A glutamate on a loop of the 10 kDa chaperonin reaches toward two arginines of an antibody Fv, the binder to be redesigned here. Every effect described comes from scoring a predicted structure, and neither structures nor outcomes have been confirmed by experiment.

The target sequence: MKAVNHYVVVDKIKEAEKKVGGLLITESTDTENRYLKGKVISVGNLVEGVEVGDVVNYDKHAGHGITHKDKFYFVIRVGDIVLVD

The starting Fv: VH: EVQLQESGPSLVKPSQTLSLTCSVTGDSRTNTRTSWIRKFPGNKLEYMGYIRSLDMIYYHPSLKSRISITRDTSKNQYYLQLNSVTTEDTATYYCARGALEYWGQGTSVTVSS VL: DIVLTQSPATLSVTPGDSVSLSCRASQSVGRYLHWYQQKSHESPRLLIKYSDELMSGIPSRFSGSGSGTDFTLSINSVETEDFGMYFCQQDLNNLPTFGGGTKLEIK

Here is the predicted structure of the unmutated complex.
């Protein structure tokens, strides 16, 4: 699977569980966390500054999911990436 | 075909600086990271660090005070400097490209008086 | 940081045997676990990426499985060319680490 142009394929990294006051906090309950972490699987031919293997922080409202060979990924544009760890 | 080749001295005296060159052919991309890895006697592998696009670098914390990774993109060459070496730096040194898909042949470096 | 423990350290087999090599991570690495082969006097060669994705040109007798902390490399009917060192490697974050290796040797 190969991204084209300015697209980037990411595998979302599940955030570690948090406890606040004895309650379990997950991604689904953390409405203030606007950005997600993802492992970069493929980069388009016009992408600069992001490489396969990077851990990136991207806008959680960006892009769409895709399933390839029974594995789920997100396809986003490089402009939706704000940080490379 | 992507090929990497390490070059440099095979013998370095303690307290000196080890300098190695990685020459890359068959891949002129500057947006692909190049890493340095070493293999100690006894087959232990250690990831030393990388340089990538925009000259962004990462160094293994145990080496951070004495390592330097640089590049010359016009020559497609990548450089490792390791200062103040000791006998514990005796190893085979490799460069590798991308997510460690392509490796050089390795160069054996002995640190000894 | 993330420690990878490979077992056994040495595995002595006869060509034709089927074997499994273990790699265990000190914390979850998801599926970001890769397997390398290194024969005597050669550089490492990537066999399997992302736990179970066989690299192009690698014989189908090699396979990988696992996720999280427990991973296995399997070789179905070992051939004489397969003897050498096998390393697992994780790259979940910016500090890739390697396992200590398993030596596959002829009995």
């Amino acid at each position: 699977m190969k991204a084209v142009n300015h697209y980037v394929v990411v595998d979302k990294i599940k955030e570690a569980e948090k406890k606040v006051g004895g309650l379990l906090i997950t991604e689904s309950t953390d409405t203030e966390n606007r950005y997600l972490k993802g492992k970069v699987i493929s980069v388009g031919n016009l992408v600069e500054g992001v490489e396969v293997g990077d851990v990136v922080n991207y806008d959680k409202h960006a892009g769409h999911g895709i399933t390839h060979k029974d594995k789920f990924y997100f396809v986003i544009r490089v402009g939706d990436i704000v940080l490379v760890d | 075909e992507v090929q990497l080749q390490e070059s440099g001295p095979s013998l370095v005296k303690p307290s000196q600086t080890l300098s190695l060159t990685c020459s890359v052919t068959g891949d002129s991309r500057t947006n692909t990271r190049t890493s340095w890895i070493r293999k100690f006697p006894g087959n232990k592998l250690e990831y030393m660090g990388y340089i990538r696009s925009l000259d962004m670098i990462y160094y293994h914390p145990s080496l951070k005070s004495r390592i330097s990774i640089t590049r010359d993109t016009s020559k497609n060459q990548y450089y490792l400097q390791l200062n103040s070496v000791t006998t514990e730096d005796t190893a085979t040194y490799y460069c590798a490209r991308g997510a460690l898909e392509y490796w050089g042949q390795g160069t054996s470096v002995t640190v000894s008086s | 940081d993330i420690v990878l423990t490979q077992s056994p350290a040495t595995l002595s087999v006869t060509p034709g045997d089927s074997v499994s090599l273990s790699c265990r991570a000190s914390q979850s690495v998801g599926r970001y676990l890769h397997w390398y082969q290194q024969k005597s006097h050669e550089s490492p060669r990537l066999l399997i990426k992302y736990s179970d994705e066989l690299m192009s040109g690698i014989p189908s007798r090699f396979s990988g499985s696992g996720s999280g902390t427990d991973f296995t490399l399997s070789i179905n009917s070992v051939e004489t060319e397969d003897f050498g060192m096998y390393f697992c490697q994780q790259d979940l974050n910016n500090l890739p680490t390697f396992g200590g290796g398993t030596k596959l040797e002829i009995k």

Residues are numbered sequentially along each chain, with H: and L: marking the binder's heavy and light chains and no prefix for the target. That glutamate is Glu51, and it and Asp54 form salt bridges with H:Arg33 and H:Arg52. The light chain meets Asp11, Lys39, Ile41, Lys71 and Asp85. Each candidate is built on the running best, initially this Fv, and compared with it.

## Small steps on both chains

What follows from serine in place of H:Thr32, alanine in place of H:Ser53, glutamate in place of L:Asp91 and proline in place of L:Leu92? The candidate scores below the start. H:Ser53 and L:Asp91 had backbone-mediated hydrogen bonds with Glu51 and Lys39, but the new complex is too uncertain to show their fate.

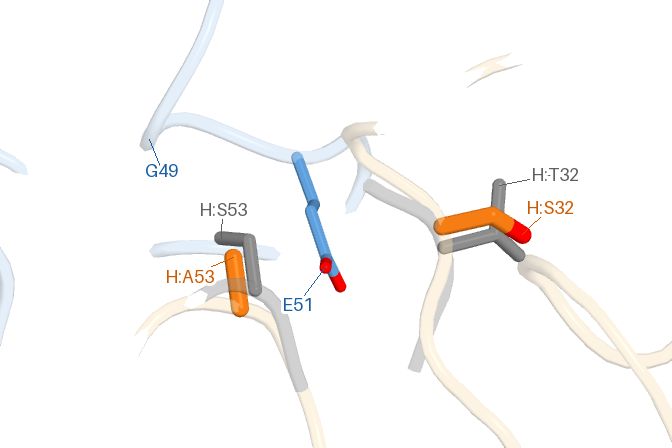
Alanine at H:53 and serine at H:32 near Gly49 and Glu51, with old side chains gray, new ones orange and target residues blue. These views use one predicted model apiece and draw its polar contacts as dashes; the discussion ignores those that don't recur across predictions.

## The arginine pair

What about proline in place of H:Arg33 and leucine in place of H:Arg52? The predicted effect is strongly negative. No reliable pose emerges, plausibly because neither newcomer can form the salt bridges to Glu51 and Asp54.

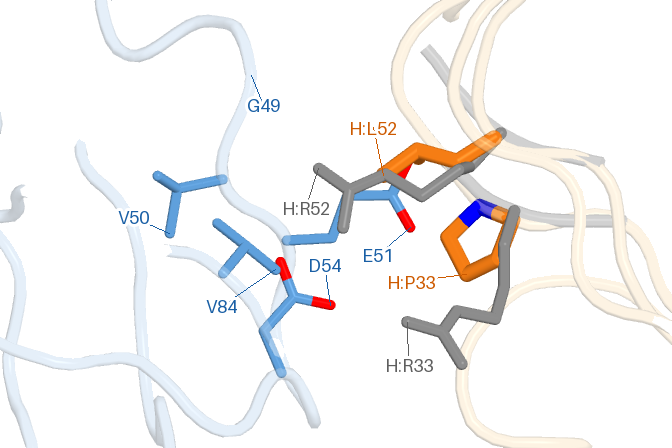
Leucine at H:52 and proline at H:33, overlaid on the earlier pose near Glu51 and Asp54.

## Isoleucine and histidine

Can the site take isoleucine in place of H:Arg52 with histidine in place of L:Tyr32? This candidate is far inferior by the score. Its placement is unresolved. Isoleucine removes a charge facing the acidic loop, though disturbing the tyrosine's hydrogen bond to Asp11 may also matter.

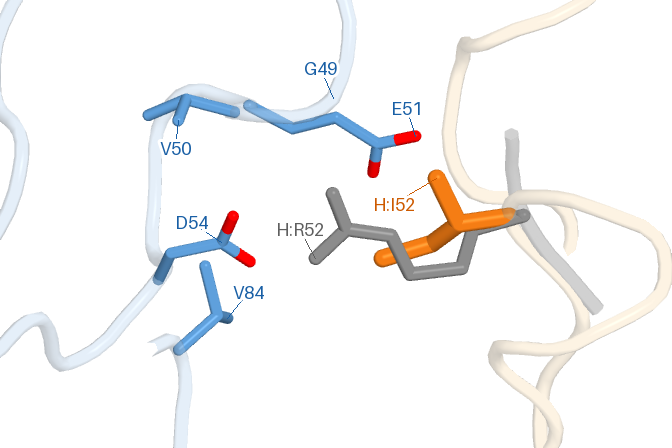
Isoleucine at H:52, superimposed on the earlier pose beside Gly49, Glu51 and Asp54.

## Across the light chain

How do proline in place of L:Arg31, tryptophan in place of L:Tyr32, phenylalanine in place of L:Tyr50 and aspartate in place of L:Asn94 fare? Together they score far below the start. Without a trustworthy pose we can only infer a cause: Asp11 loses both its salt-bridge partner and the tyrosine hydroxyl.

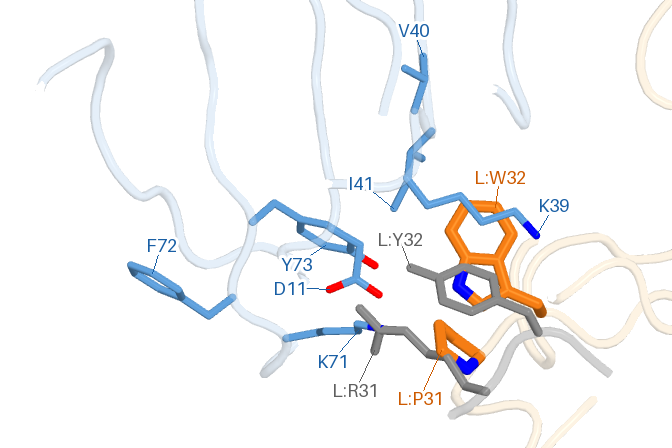
Tryptophan at L:32 and proline at L:31 near Asp11, Lys39 and Lys71.

## Asparagine and methionine

What happens with asparagine in place of H:Ala99 and methionine in place of L:Tyr32? The predicted effect is positive, and this becomes the running best. Asparagine rests against Val52, where alanine had no lasting contact. Flexible methionine gives up the hydrogen bond to Asp11 but still lies against Asp11 and Lys39 and adds Ile41. Elsewhere, L:Arg31 bonds to the Phe72 backbone and H:Arg33 loses its Glu51 salt bridge. Closer packing may explain the gain, but neither change is tested alone.

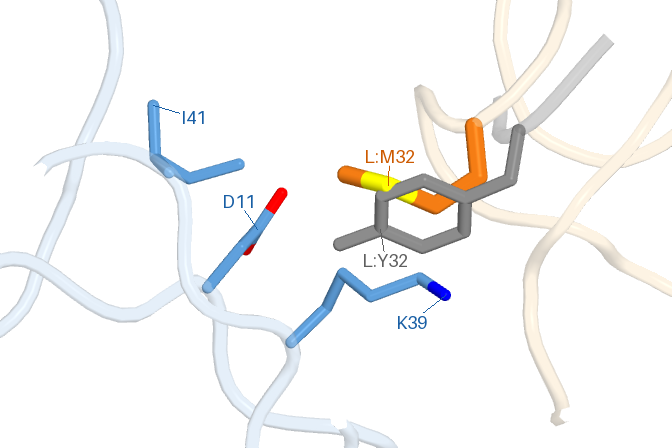
Methionine at L:32 among Asp11, Lys39 and Ile41.

## Neighbours in CDR-H1

Suppose we put asparagine in place of H:Thr32 and leucine in place of H:Arg33? The result is much inferior by the score. The model cannot settle on a pose; a likely reason is that leucine offers nothing to Asp54, the arginine's salt-bridge partner.

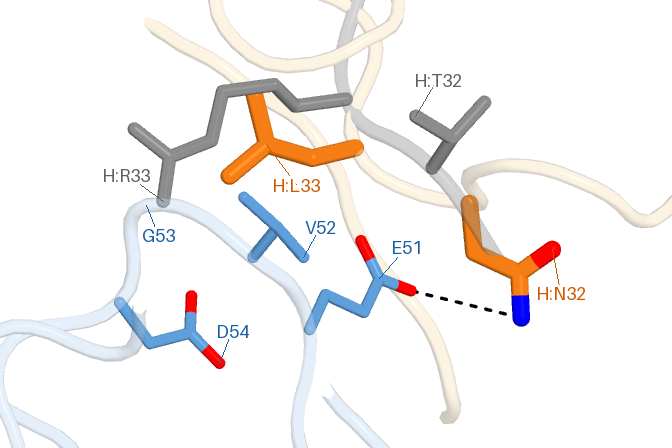
Leucine at H:33 and asparagine at H:32 by Glu51 and Asp54.

## A glycine in CDR-L1

What does glutamine in place of L:Gly30 do? It scores above the running best and is carried forward. Glycine made no steady contact, whereas glutamine hydrogen-bonds to the backbone of Lys12 and Lys14 and leans on Ile13. Its long amide side chain appears well suited to this exposed backbone. L:Asp91 also gains a salt bridge with Lys39.

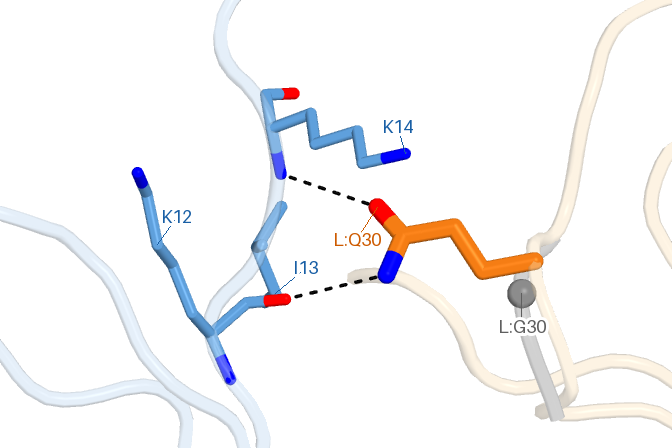
Glutamine at L:30 alongside Lys12, Ile13 and Lys14.

## Rearranging charges

Now, what of lysine in place of H:Thr32, asparagine in place of H:Arg52, tyrosine in place of L:Arg31 and valine in place of L:Leu92? The predicted effect is heavily negative. Asparagine still touches Glu51 but loses the salt bridges and the bond to the Gly49 backbone. Tyrosine stays against Lys71 without pairing with Asp11, and the L:Asp91 bridge to Lys39 disappears. New contacts elsewhere apparently cannot replace these charge pairs.

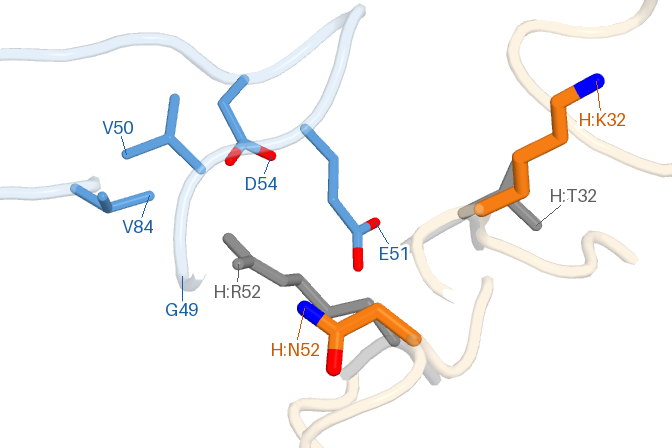
Asparagine at H:52 and lysine at H:32 near Gly49, Glu51 and Asp54.

## A ring in CDR-H2

How does tyrosine in place of H:Arg52 do by itself? It scores far below the running best. No dependable pose remains, and this time one change is responsible. A hydrogen-bonding ring seems no substitute for a positive charge beside Glu51 and Asp54.

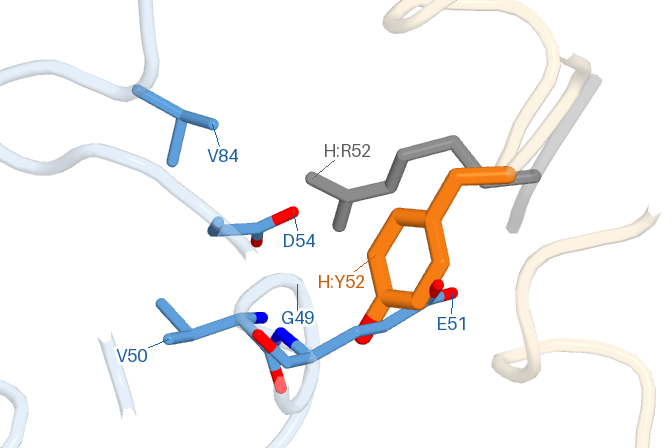
Tyrosine at H:52, laid onto the earlier pose by Gly49, Glu51 and Asp54.

## Moving a leucine

And glutamate in place of H:Leu54, with leucine in place of L:Arg31? By the score, the pair is greatly inferior. The new leucine keeps contact with Lys71 but loses the Asp11 salt bridge and the packing on Tyr73. The glutamate finds no partner where its predecessor grazed Gly49, and may be repelled by the acidic loop.

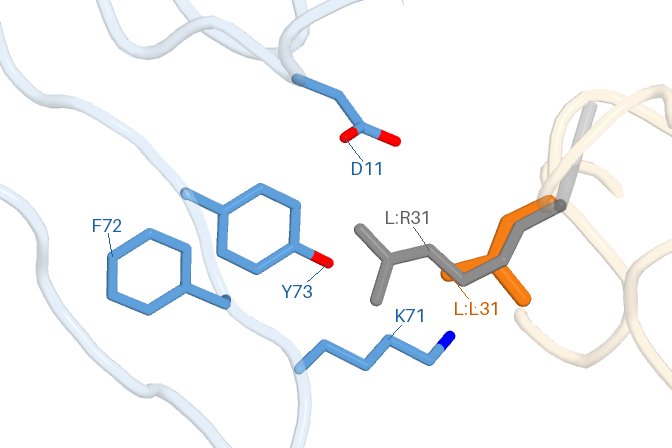
Leucine at L:31 near Asp11, Lys71 and Tyr73.

## CDR-H1 with CDR-L3

What comes of isoleucine in place of H:Thr32, tyrosine in place of H:Arg33, phenylalanine in place of L:Leu92 and aspartate in place of L:Asn93? The candidate scores well below the running best, by a large margin. Its pose is uncertain. Losing the charge opposite Asp54 is one suspect, and crowding where L:Leu92 met Ile13 is another.

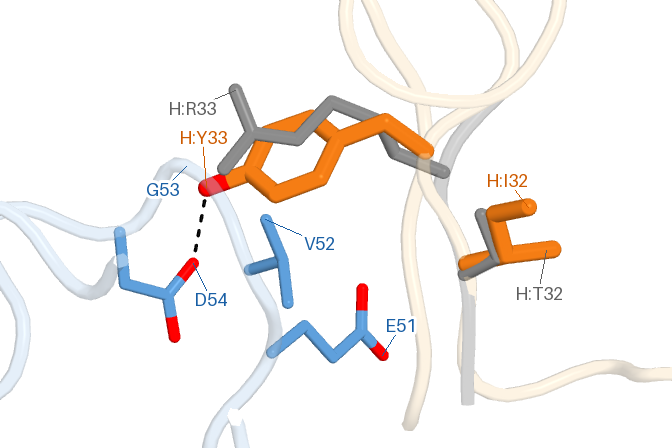
Tyrosine at H:33 and isoleucine at H:32 near Glu51 and Asp54.

## A larger ring in CDR-L2

Does tryptophan in place of L:Tyr50 make a difference? The predicted effect is about neutral, so the running best stays. The broader ring covers Lys39 as well as Ile41, while H:Thr32 loses a hydrogen bond with Glu51, perhaps offsetting that.

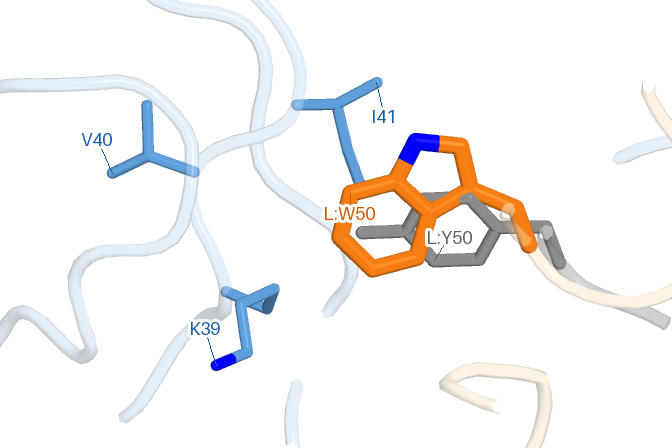
Tryptophan at L:50 next to Lys39 and Ile41.

## Tryptophan in company

What if tryptophan in place of L:Tyr50 comes with arginine in place of H:Thr32, lysine in place of H:Tyr50 and glutamate in place of L:Met55? This candidate is superior by the score, and all four changes are kept. Tryptophan again spans Lys39 and Ile41. H:Arg33 gains packing on Glu51 and a bond to the Val52 backbone, while H:Ser53 and H:Arg52 lose contacts with Glu51. The new arginine only brushes Glu51, and the lysine and glutamate make no steady contact, so the contacts leave the gain largely unexplained.

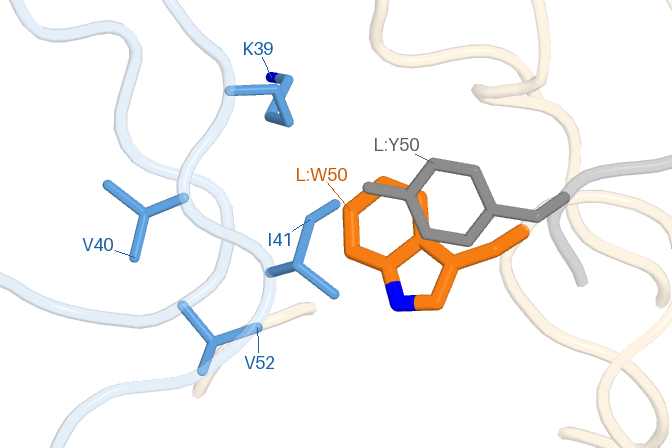
Tryptophan at L:50 with Lys39, Ile41 and Val52.

## Shorter side chains

Where do we land with asparagine in place of H:Arg33, proline in place of L:Asp52, aspartate in place of L:Glu53 and glycine in place of L:Asn93? The predicted effect is negative. Asparagine reduces the Asp54 salt bridge to a hydrogen bond and misses the Val52 backbone, while proline merely touches Lys71, which aspartate paired with. H:Arg32 now bridges to Glu51, possibly softening the loss.

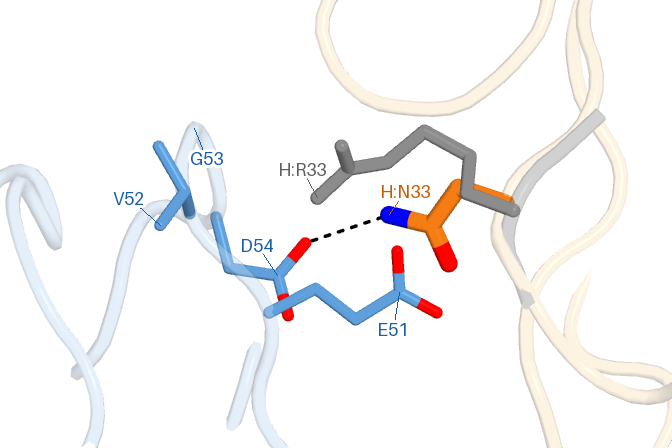
Asparagine at H:33 beside Glu51, Val52 and Asp54.

## Two asparagines

What do glycine in place of H:Asn99 and tyrosine in place of L:Asn94 bring? They score below the running best. Glycine loses the packing on Val52, and tyrosine only skims Asp85, whose backbone the asparagine bonded. Either loss could account for the drop.

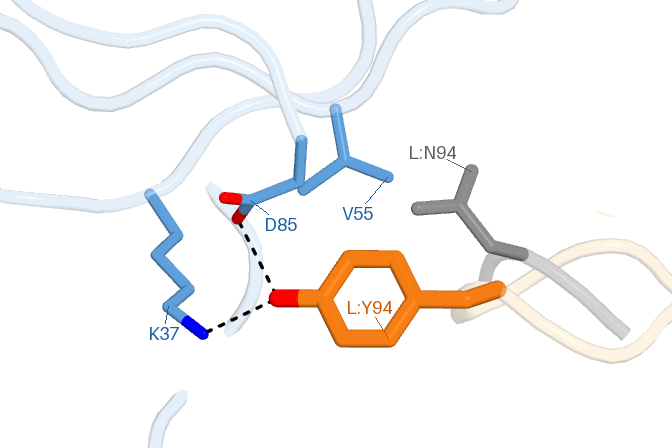
Tyrosine at L:94 near Val55 and Asp85.

## One base for another

Can lysine stand in place of H:Arg33? It scores about level, leaving the running best unchanged. Lysine reproduces the contacts with Glu51, Val52 and Asp54, suggesting that a long, positive side chain matters more here than arginine's particular shape.

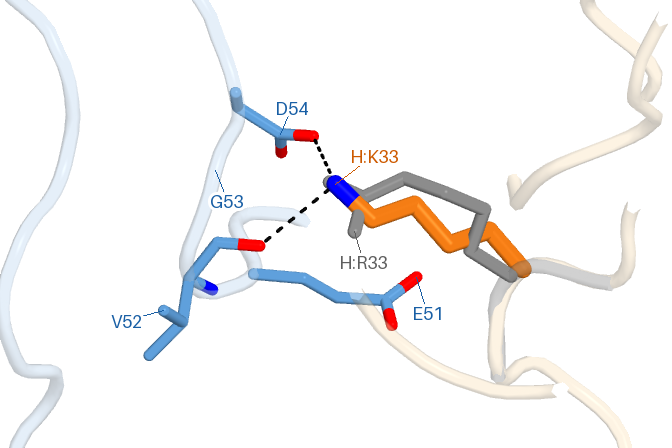
Lysine at H:33 with Glu51, Val52 and Asp54.

## What the target asks for

The best design overall carries H:Arg32, H:Lys50, H:Asn99, L:Gln30, L:Met32, L:Trp50 and L:Glu55. It scores far above the start, with a confidently predicted interface.

Its sequence: VH: EVQLQESGPSLVKPSQTLSLTCSVTGDSRTNRRTSWIRKFPGNKLEYMGKIRSLDMIYYHPSLKSRISITRDTSKNQYYLQLNSVTTEDTATYYCARGNLEYWGQGTSVTVSS VL: DIVLTQSPATLSVTPGDSVSLSCRASQSVQRMLHWYQQKSHESPRLLIKWSDELESGIPSRFSGSGSGTDFTLSINSVETEDFGMYFCQQDLNNLPTFGGGTKLEIK

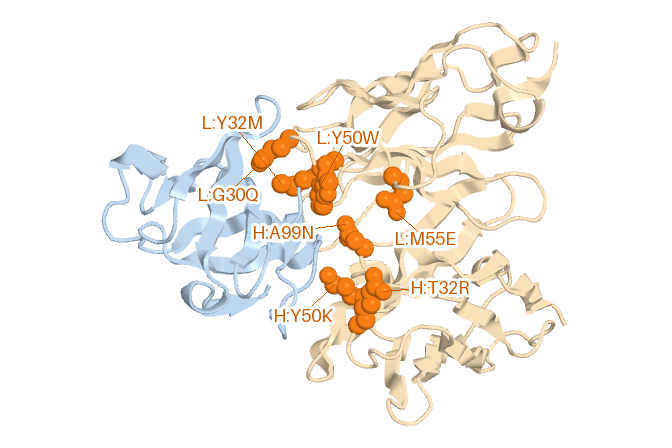
The whole final complex, with the target pale blue, the binder pale orange and side chains that differ from the start as orange spheres.

The predictions favor positive charge facing Glu51 and Asp54: arginine at H:52, and arginine or lysine at H:33. On the light chain they favor L:Arg31 opposite Asp11, and aspartates at L:52 and L:91 opposite Lys71 and Lys39, although these are never varied alone.

Around those charge pairs, glutamine at L:30 is favored for reaching the backbone of Lys12 and Lys14. The preferred design also has methionine at L:32 and an aromatic ring at L:50 packing around Lys39 and Ile41, with asparagines at H:99 against Val52 and at L:94 bonding to the Asp85 backbone. Above all, the predictions argue against neutral replacements at H:33, H:52 and L:31, since every candidate carrying one scores below the running best.